The starting design was an antibody Fv that sat across a largely helical face of its target, a DUF1878 family protein from Sporosarcina.

Target sequence: MNSNELFKMINQCVDELDFITARKYMEDNIELVKTHKHRLQRNAQDLFEFVLNSDGRRLTQSEIKVLHAINDYAVHFNIRSFKLMVKEHAGLVSREDTLTYLNQDARALLESMHIVSPIEE

Starting design: VH: QVQLVQSGAEVKKPGSSVKVSCKASGGTFNNFDINWVRQAPGQGLEWMGGIFPFNGNTNYAQKFQGRVTITADKSTSTAYMELSSLRSEDTAVYYCARRPGPGWDHPSALDVWGQGTTVTVSS VL: QSVLTQPPSASGTPGQRVTISCSGSSSIMDYLMINWYQQLPGTAPKLLIYDNNKRPSGVPDRFSGSKSGTSASLAISGLQSEDEADYYCAAKDYFNSRWVFGGGIKLTVL

Backbone model:
């Protein structure tokens, strides 16, 4: 896969909320993506910062409010707003420590859309 | 400005039901998250349940599951709370209160409250 | 046990600064956005503070909120006799889809 195809595939995966596949492409090509980070769209750059920064950090107040909104949209079946919020905050949603803050409705919706891997509790 | 006006005081016998109304004026009622909170004499605030009138989705506190029913009539901008199998310990002031709606940019708060409805359960 | 815990009472004198507390576990306090409600005798609760530290329009700036570690606080500066009321901390628990309230604290102004 040439670099143009790689970045197109990563951006398309993020647009389709396929963060599992997007992360795999990033992780498998981490130095190439790191060098040409500007070729990622904004929300794909957020996901890549998560890939680079595997050490969990304390969630900010703003990040907590995003998780609250995601939970809220899931419970209210507001699928459009749920998808938009998840797309805008791909890096946050992909953190393993963040998934423990998402309620059952939100986690089930993310898993059924193949956005994140199921987590064992 | 959003206002919530509740139905008047009620006196009920044990084993009966009560249905309290909460009429909204101002704002877009369908987008409100309407919640019911009660307060027994000399006691604190206790959440009972809520409804999102847009789609009718409800959630209830476990303590009241099976005894409480919350509904909304979008055409009259009115929410209702019905509590069945009344006991003397259900004597309280019942409040409706709204959260402005789901979303990132809305307060996570009950920012408008009704005046309260006193329900007295006595034999 | 209650998710949010408050002492039953507090007191102060006019002009004083008083602090009203609300506590929970560290993980709960990190996750929740704390609201504060004032309930004057015989009236419905009124929102004073939301999102830990924000004031709605019409609430005087002598009311302020903060949250740190296991505790949230409401501070009232320049205490006035009309501040004598019950004060509740509360939050929407988006994980369990419920509202949680502290037990309330009766503030007496001497």
């Amino acid at each position: 896969m040439n670099s143009n195809e790689l970045f197109k595939m990563i951006n398309q995966c993020v647009d389709e909320l396929d963060f599992i596949t997007a992360r795999k492409y990033m992780e498998d090509n981490i130095e190439l993506v790191k060098t040409h980070k500007h070729r990622l769209q904004r929300n794909a750059q957020d996901l890549f910062e998560f890939v680079l920064n595997s050490d969990g950090r304390r969630l900010t107040q703003s990040e907590i409010k995003v998780l609250h909104a995601i939970n809220d949209y899931a419970v209210h079946f507001n699928i459009r707003s749920f998808k938009l919020m998840v797309k805008e905050h791909a890096g946050l949603v992909s953190r393993e420590d963040t998934l423990t803050y998402l309620n059952q409705d939100a986690r089930a919706l993310l898993e059924s859309m193949h956005i994140v891997s199921p987590i064992e509790e | 400005q959003v206002q919530l006006v509740q139905s008047g005081a009620e006196v009920k016998k044990p084993g009966s039901s009560v249905k309290v109304s909460c009429k909204a004026s101002g704002g877009t009622f369908n987008n409100f998250d309407i919640n019911w909170v009660r307060q027994a004499p000399g006691q604190g605030l206790e959440w009972m349940g809520g409804i999102f009138p847009f789609n009718g989705n409800t959630n209830y506190a476990q303590k009241f599951q099976g005894r409480v029913t919350i509904t909304a009539d979008k055409s009259t901008s009115t929410a209702y709370m019905e509590l069945s199998s009344l006991r003397s310990e259900d004597t309280a002031v019942y409040y409706c209160a709204r959260r402005p709606g789901p979303g990132w940019d809305h307060p996570s708060a009950l920012d408008v409250w009704g005046q309260g409805t006193t329900v007295t359960v006595s034999s | 046990q209650s998710v949010l815990t408050q002492p039953p009472s507090a007191s102060g004198t006019p002009g004083q600064r008083v602090t009203i507390s609300c506590s929970g576990s560290s993980s709960i306090m990190d996750y929740l956005m704390i609201n504060w409600y004032q309930q004057l005798p015989g009236t419905a609760p009124k929102l004073l503070i939301y999102d830990n530290n924000k004031r709605p329009s019409g609430v005087p700036d002598r009311f302020s909120g903060s949250k740190s570690g296991t505790s949230a606080s409401l501070a009232i500066s320049g205490l006035q006799s009309e501040d004598e009321a019950d004060y509740y901390c509360a939050a929407k628990d988006y994980f369990n889809s419920r509202w949680v309230f502290g037990g309330g604290i009766k503030l007496t102004v001497l």

All structures and binding outcomes described here were computed, and none was measured. Residues are numbered sequentially along each chain, not by an antibody scheme; binder residues carry the label VH or VL, and unlabelled ones belong to the target.

VH lay over the stretch around Tyr73, Val75 and His76, and VH Arg99 formed a salt bridge with Asp72. VL covered the helix from Gln61 to Asp72, paired VL Asp51 with Lys65, and reached across to Tyr101, Leu102 and Asn103. Each mutant was made from the best design so far, called the parent, and compared with it.

The first mutant had isoleucine in place of VL Tyr94, a CDR-L3 residue that rested against His68 and Asp72 and made a backbone hydrogen bond to Asn103. Predicted affinity was far lower, and the complex could not be modelled reliably. A wholly nonpolar side chain was probably a poor match for this polar patch.

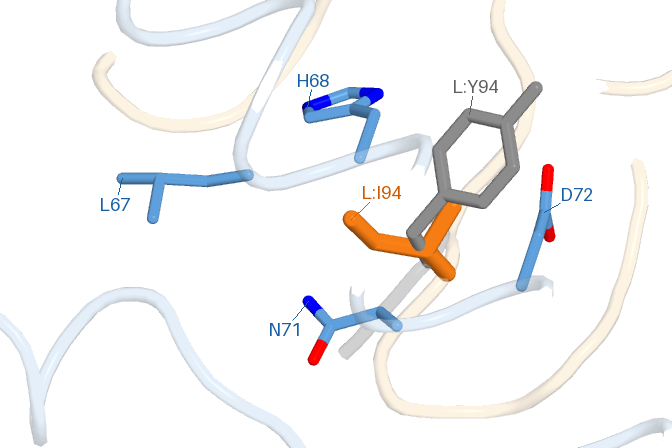
Isoleucine (orange, the new side chain) in place of VL Tyr94 (gray, the old one), with target residues Leu67, His68, Asn71 and Asp72 in blue. Dashes in these pictures mark polar contacts in a single prediction; the text goes by what most predictions agree on, which may be fewer bonds.

Threonine in place of VL Tyr94 removed the same ring from His68 and Asp72. Predicted affinity was higher, and this mutant became the parent. Threonine kept the backbone bond to Asn103 and both packed against and hydrogen-bonded to His68 and Asn71. Elsewhere, VH Pro102 met Asp72 and VL Asn52 bonded to Gln61. Since threonine and isoleucine both branch at the beta carbon, the advantage likely came from a compact side chain holding a hydroxyl close to the backbone.

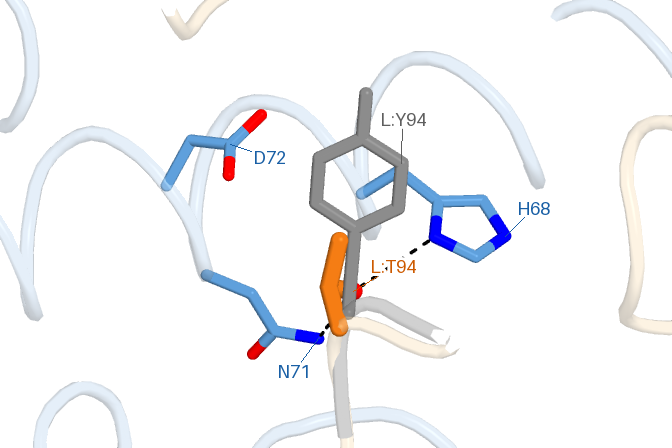
Threonine in place of VL Tyr94, beside His68, Asn71 and Asp72.

In CDR-L1, glutamine was put in place of VL Asp30, which formed a salt bridge with Arg58. The mutant had far lower predicted affinity and no trustworthy binding geometry. Glutamine is longer than aspartate and neutral, and it apparently offered nothing to make up for the lost charge pair.

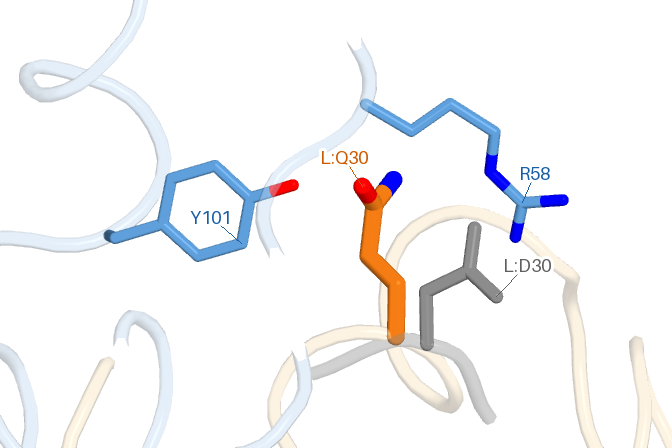
Glutamine in place of VL Asp30, overlaid on the parent's pose near Arg58 and Tyr101.

Asparagine in place of VL Asp30 kept the size of the side chain facing Arg58 while removing its charge. Again predicted affinity was far lower, and the pose was uncertain. Because asparagine so closely matches aspartate in shape, the result pointed to charge rather than length.

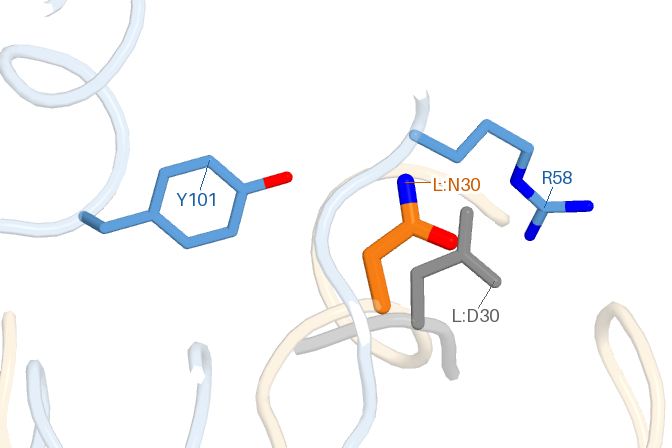
Asparagine in place of VL Asp30, overlaid on the parent's pose near Arg58 and Tyr101.

The next edit put tyrosine in place of VL Phe95, whose ring extended from CDR-L3 onto Thr100, Tyr101, Leu102 and Asn103. The result was much lower predicted affinity. No dependable pose emerged to show why, but the added hydroxyl may have crowded the site or been costly to remove from water.

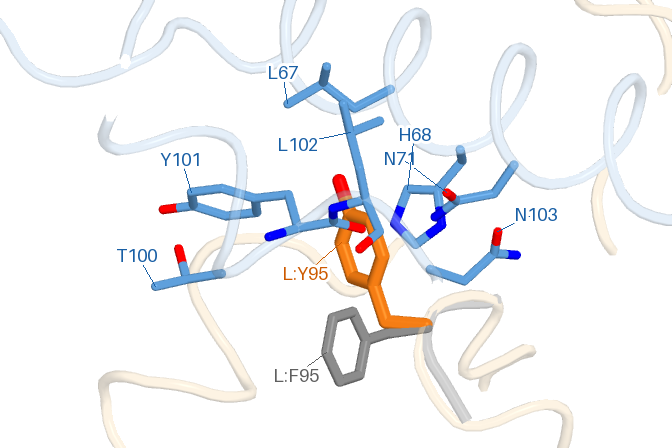
Tyrosine in place of VL Phe95, superimposed on the parent's pose with Leu67, His68, Asn71 and Thr100 through Asn103.

One mutant combined isoleucine in place of VH Phe52, tyrosine in place of VL Asp30 and aspartate in place of VL Tyr31. The old residues had touched, respectively, His76, Arg58, and both His68 and Tyr101. Predicted affinity was about the same, so the parent was retained. VH Ile52 contacted Val75 and His76, while VL Tyr30 spread over Arg58, Thr60, Gln61 and Ile64 and hydrogen-bonded to the Leu59 backbone. VL Asp31 bonded to Tyr101, but the bonds from VL Asn52 to Gln61 and VL Thr94 to Asn103 disappeared. New packing may have offset the missing salt bridge, although the effects of the edits could not be separated.

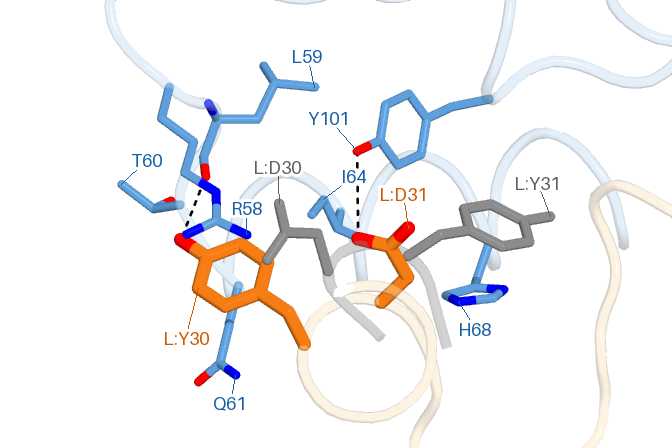
Tyrosine in place of VL Asp30 and aspartate in place of VL Tyr31, with Arg58 through Gln61, Ile64, His68 and Tyr101.

Another combination put proline in place of VH Gly101, tyrosine in place of VL Thr94 and tyrosine in place of VL Phe95. The glycine, in CDR-H3, had no consistent partner; the threonine bonded to His68 and Asn71, and the phenylalanine lay along Thr100 through Asn103. Predicted affinity came out far lower, with no reliable placement on the target. Tyrosine had already proved the poorer choice at both VL positions, so the proline's own effect remained unknown.

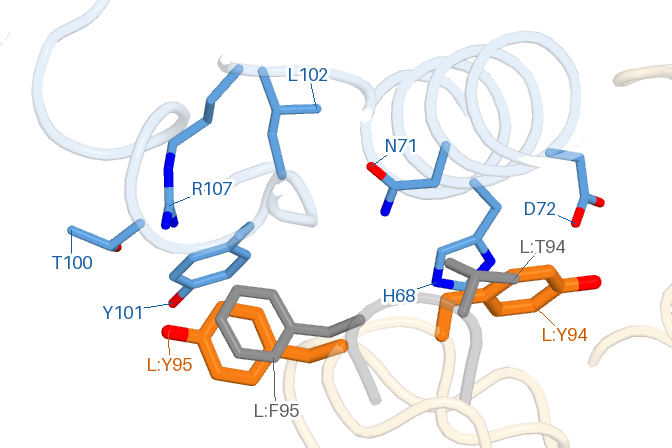
Tyrosines in place of VL Thr94 and VL Phe95, with His68, Asn71, Asp72, Thr100 through Leu102 and Arg107.

Tyrosines in place of VL Thr94 and VL Phe95 were then joined by tryptophan in place of VL Tyr31, which leaned on His68 and Tyr101. This mutant was also far lower in predicted affinity. In a shifted pose, VL Trp31 additionally reached Ile64 and Leu67, and VL Tyr95 bonded to Arg107, but VL Tyr94 lacked threonine's bonds to His68 and Asn71. The tyrosine pair, shared with the previous mutant, was the likelier cause.

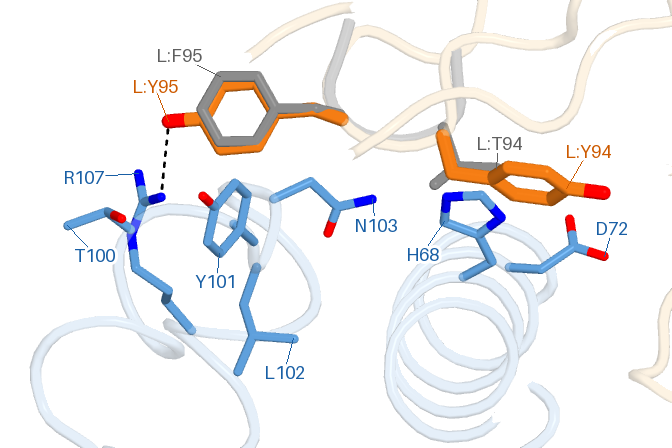
Tyrosines in place of VL Thr94 and VL Phe95, with His68, Asp72, Thr100 through Asn103 and Arg107.

In CDR-H3, valine went in place of VH Trp104, which lay against Met85 in the parent. Lower predicted affinity followed. Valine nevertheless touched Lys65, Val66 and Met85, and VH Asp33 gained a hydrogen bond to His76, so the contacts did not explain the loss. The large indole ring may simply have buried more nonpolar surface.

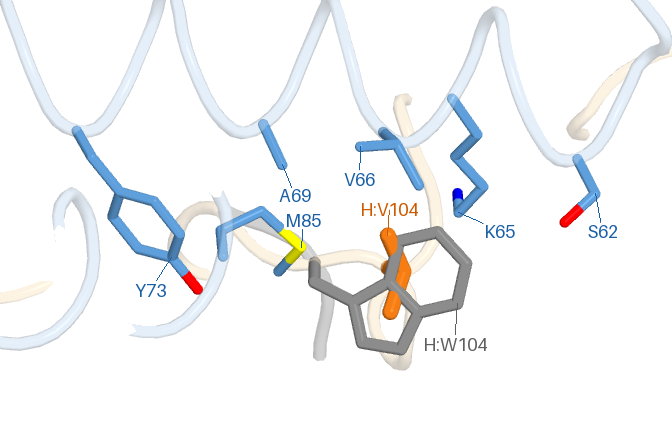
Valine in place of VH Trp104, among Ser62, Lys65, Val66, Ala69, Tyr73 and Met85.

Valine was also tried in place of VL Tyr31, the ring against His68 and Tyr101. Predicted affinity was lower than the parent's. The backbone bond to His68 and the contact with Tyr101 survived, but packing against His68 did not, suggesting that valine was too short to span both residues.

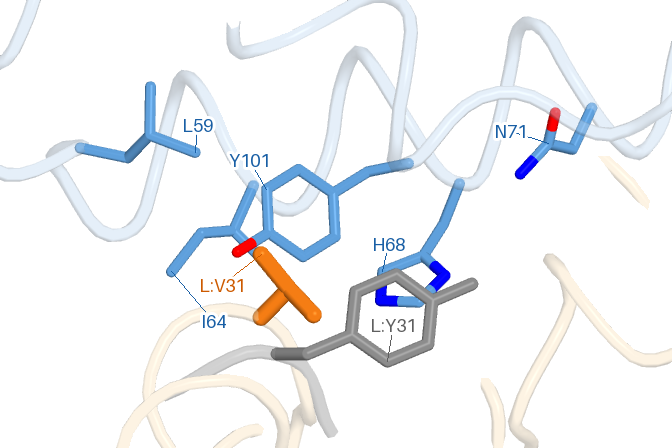
Valine in place of VL Tyr31, with Leu59, Ile64, His68, Asn71 and Tyr101.

The next mutant carried tyrosine in place of VL Lys92, a CDR-L3 residue that only grazed His68. Its predicted affinity was higher, and it became the parent. The tyrosine itself merely brushed His68 and Asp72. In the other chain, VH Asp33 gained a hydrogen bond to His76 and the VH Gly103 backbone gained one to Tyr73, while VH Trp104 lost its contact with Met85. The benefit was probably indirect, perhaps because exchanging a charge for a ring helped the neighbouring loops settle.

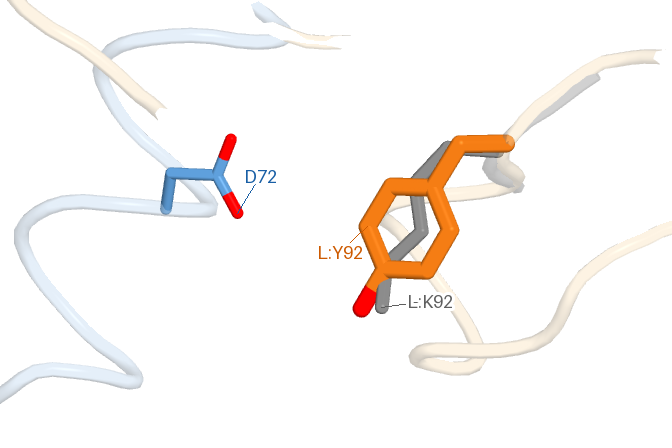
Tyrosine in place of VL Lys92, near Asp72.

On this new parent, tyrosine in place of VL Thr94 restored the starting residue where threonine had bonded to His68 and Asn71. The reversion gave lower predicted affinity. The ring returned to His68 and Asp72 without those bonds, VH Gly103 lost its bond to Tyr73, and VH Asp33 came close to the similarly charged Asp72. This supported the inference that a short hydroxyl-bearing side chain suited the site.

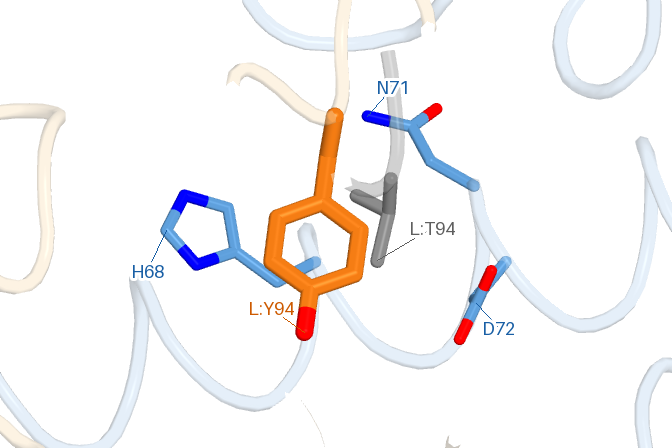
Tyrosine in place of VL Thr94, beside His68, Asn71 and Asp72.

Serine was put in place of VH Arg99, the CDR-H3 salt-bridge partner of Asp72. Predicted affinity was far lower, and no credible complex was obtained. Short and uncharged, serine presumably could neither reach the carboxylate nor balance its charge.

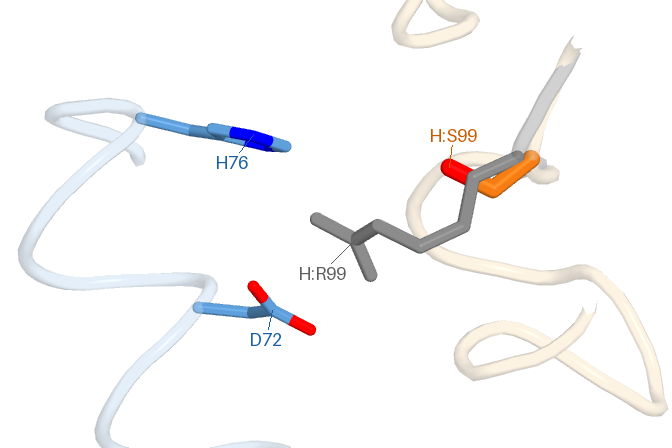
Serine in place of VH Arg99, overlaid on the parent's pose with Asp72 and His76.

In CDR-L2, threonine went in place of VL Asp51, which lay against Lys65 and formed a salt bridge with it. Here too predicted affinity was much lower, and the binding mode was unresolved. A hydroxyl was likely an inadequate substitute for a carboxylate opposite the lysine.

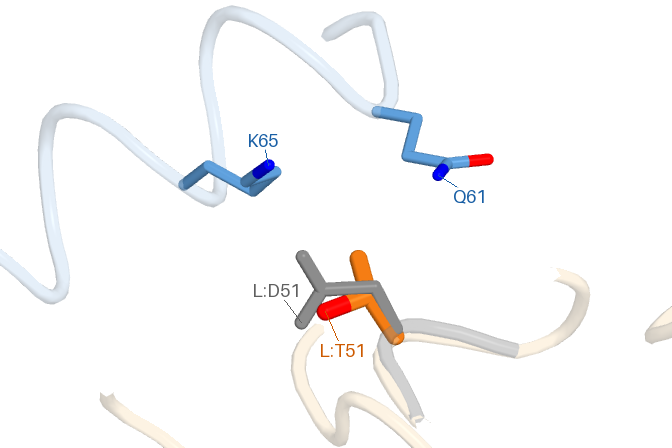
Threonine in place of VL Asp51, overlaid on the parent's pose with Gln61 and Lys65.

A further mutant had leucine in place of VH Phe52, tryptophan in place of VL Tyr31 and leucine in place of VL Phe95. The first of the old rings reached from CDR-H2 to His76, the second touched His68 and Tyr101, and the third lay along Tyr101 through Asn103. Predicted affinity was higher, and all three edits were carried forward. VH Leu52 added Val75 to its contacts, VL Trp31 added Ile64 and Leu67, and VL Leu95 kept the same partners. VH Phe54 and VH Pro102 closed on His76, and the backbone bond of VH Gly103 moved from Tyr73 to Asp72. Broader hydrophobic packing was a plausible reason, though no single edit could be credited.

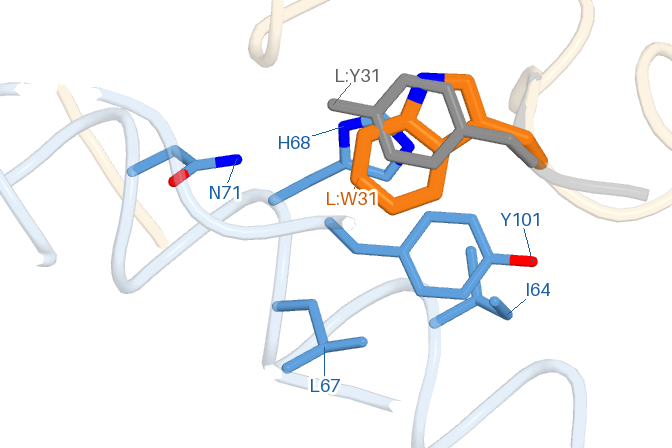
Tryptophan in place of VL Tyr31, with Ile64, Leu67, His68, Asn71 and Tyr101.

Aspartate in place of VL Lys54 reversed a CDR-L2 charge that sat near the likewise positive Lys65. Predicted affinity was essentially unchanged, and the parent was kept. The aspartate found no lasting partner, and VH Pro102 lost contact with Tyr73. The apparent repulsion had probably cost little, perhaps because water screened it.

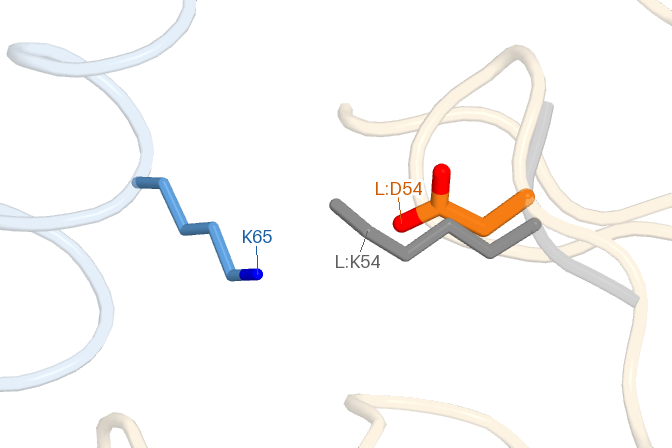
Aspartate in place of VL Lys54, near Lys65.

The best design overall therefore carried VH Leu52, VL Trp31, VL Tyr92, VL Thr94 and VL Leu95. Its interface was modelled with confidence, and its predicted affinity was far higher than that of the starting design.

Final design: VH: QVQLVQSGAEVKKPGSSVKVSCKASGGTFNNFDINWVRQAPGQGLEWMGGILPFNGNTNYAQKFQGRVTITADKSTSTAYMELSSLRSEDTAVYYCARRPGPGWDHPSALDVWGQGTTVTVSS VL: QSVLTQPPSASGTPGQRVTISCSGSSSIMDWLMINWYQQLPGTAPKLLIYDNNKRPSGVPDRFSGSKSGTSASLAISGLQSEDEADYYCAAYDTLNSRWVFGGGIKLTVL

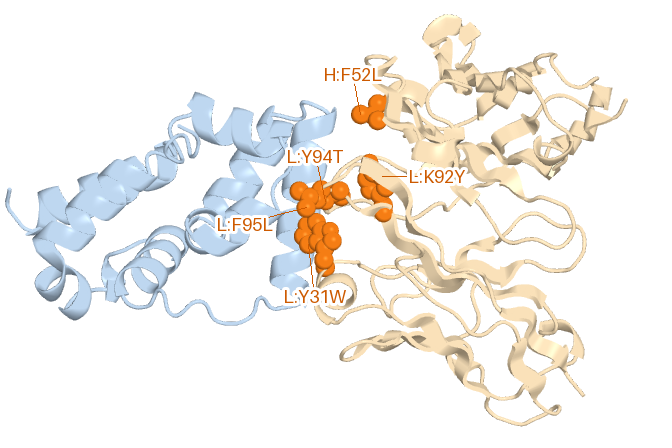
The final complex, with the target pale blue, the binder pale orange and the side chains that differ from the start shown as orange spheres.

Against this target, the predictions favored keeping complementary charges: VH Arg99 opposite Asp72, VL Asp51 opposite Lys65 and VL Asp30 opposite Arg58. Every single edit that neutralized one of them left predicted affinity far lower, and losing VL Asp30 was tolerated only in a combination that supplied new contacts. By contrast, reversing the charge of VL Lys54 brought no gain.

Around these salt bridges, the predictions favored a small hydrogen-bonding residue at VL position 94, facing His68 and Asn71, and large aromatic residues at VL position 31 and VH position 104. Tyrosine was preferred to lysine at VL position 92, and leucine served, in combination, at VH position 52 and VL position 95. The choices to avoid were isoleucine or tyrosine at VL position 94, tyrosine at VL position 95, and valine where either large ring met the target.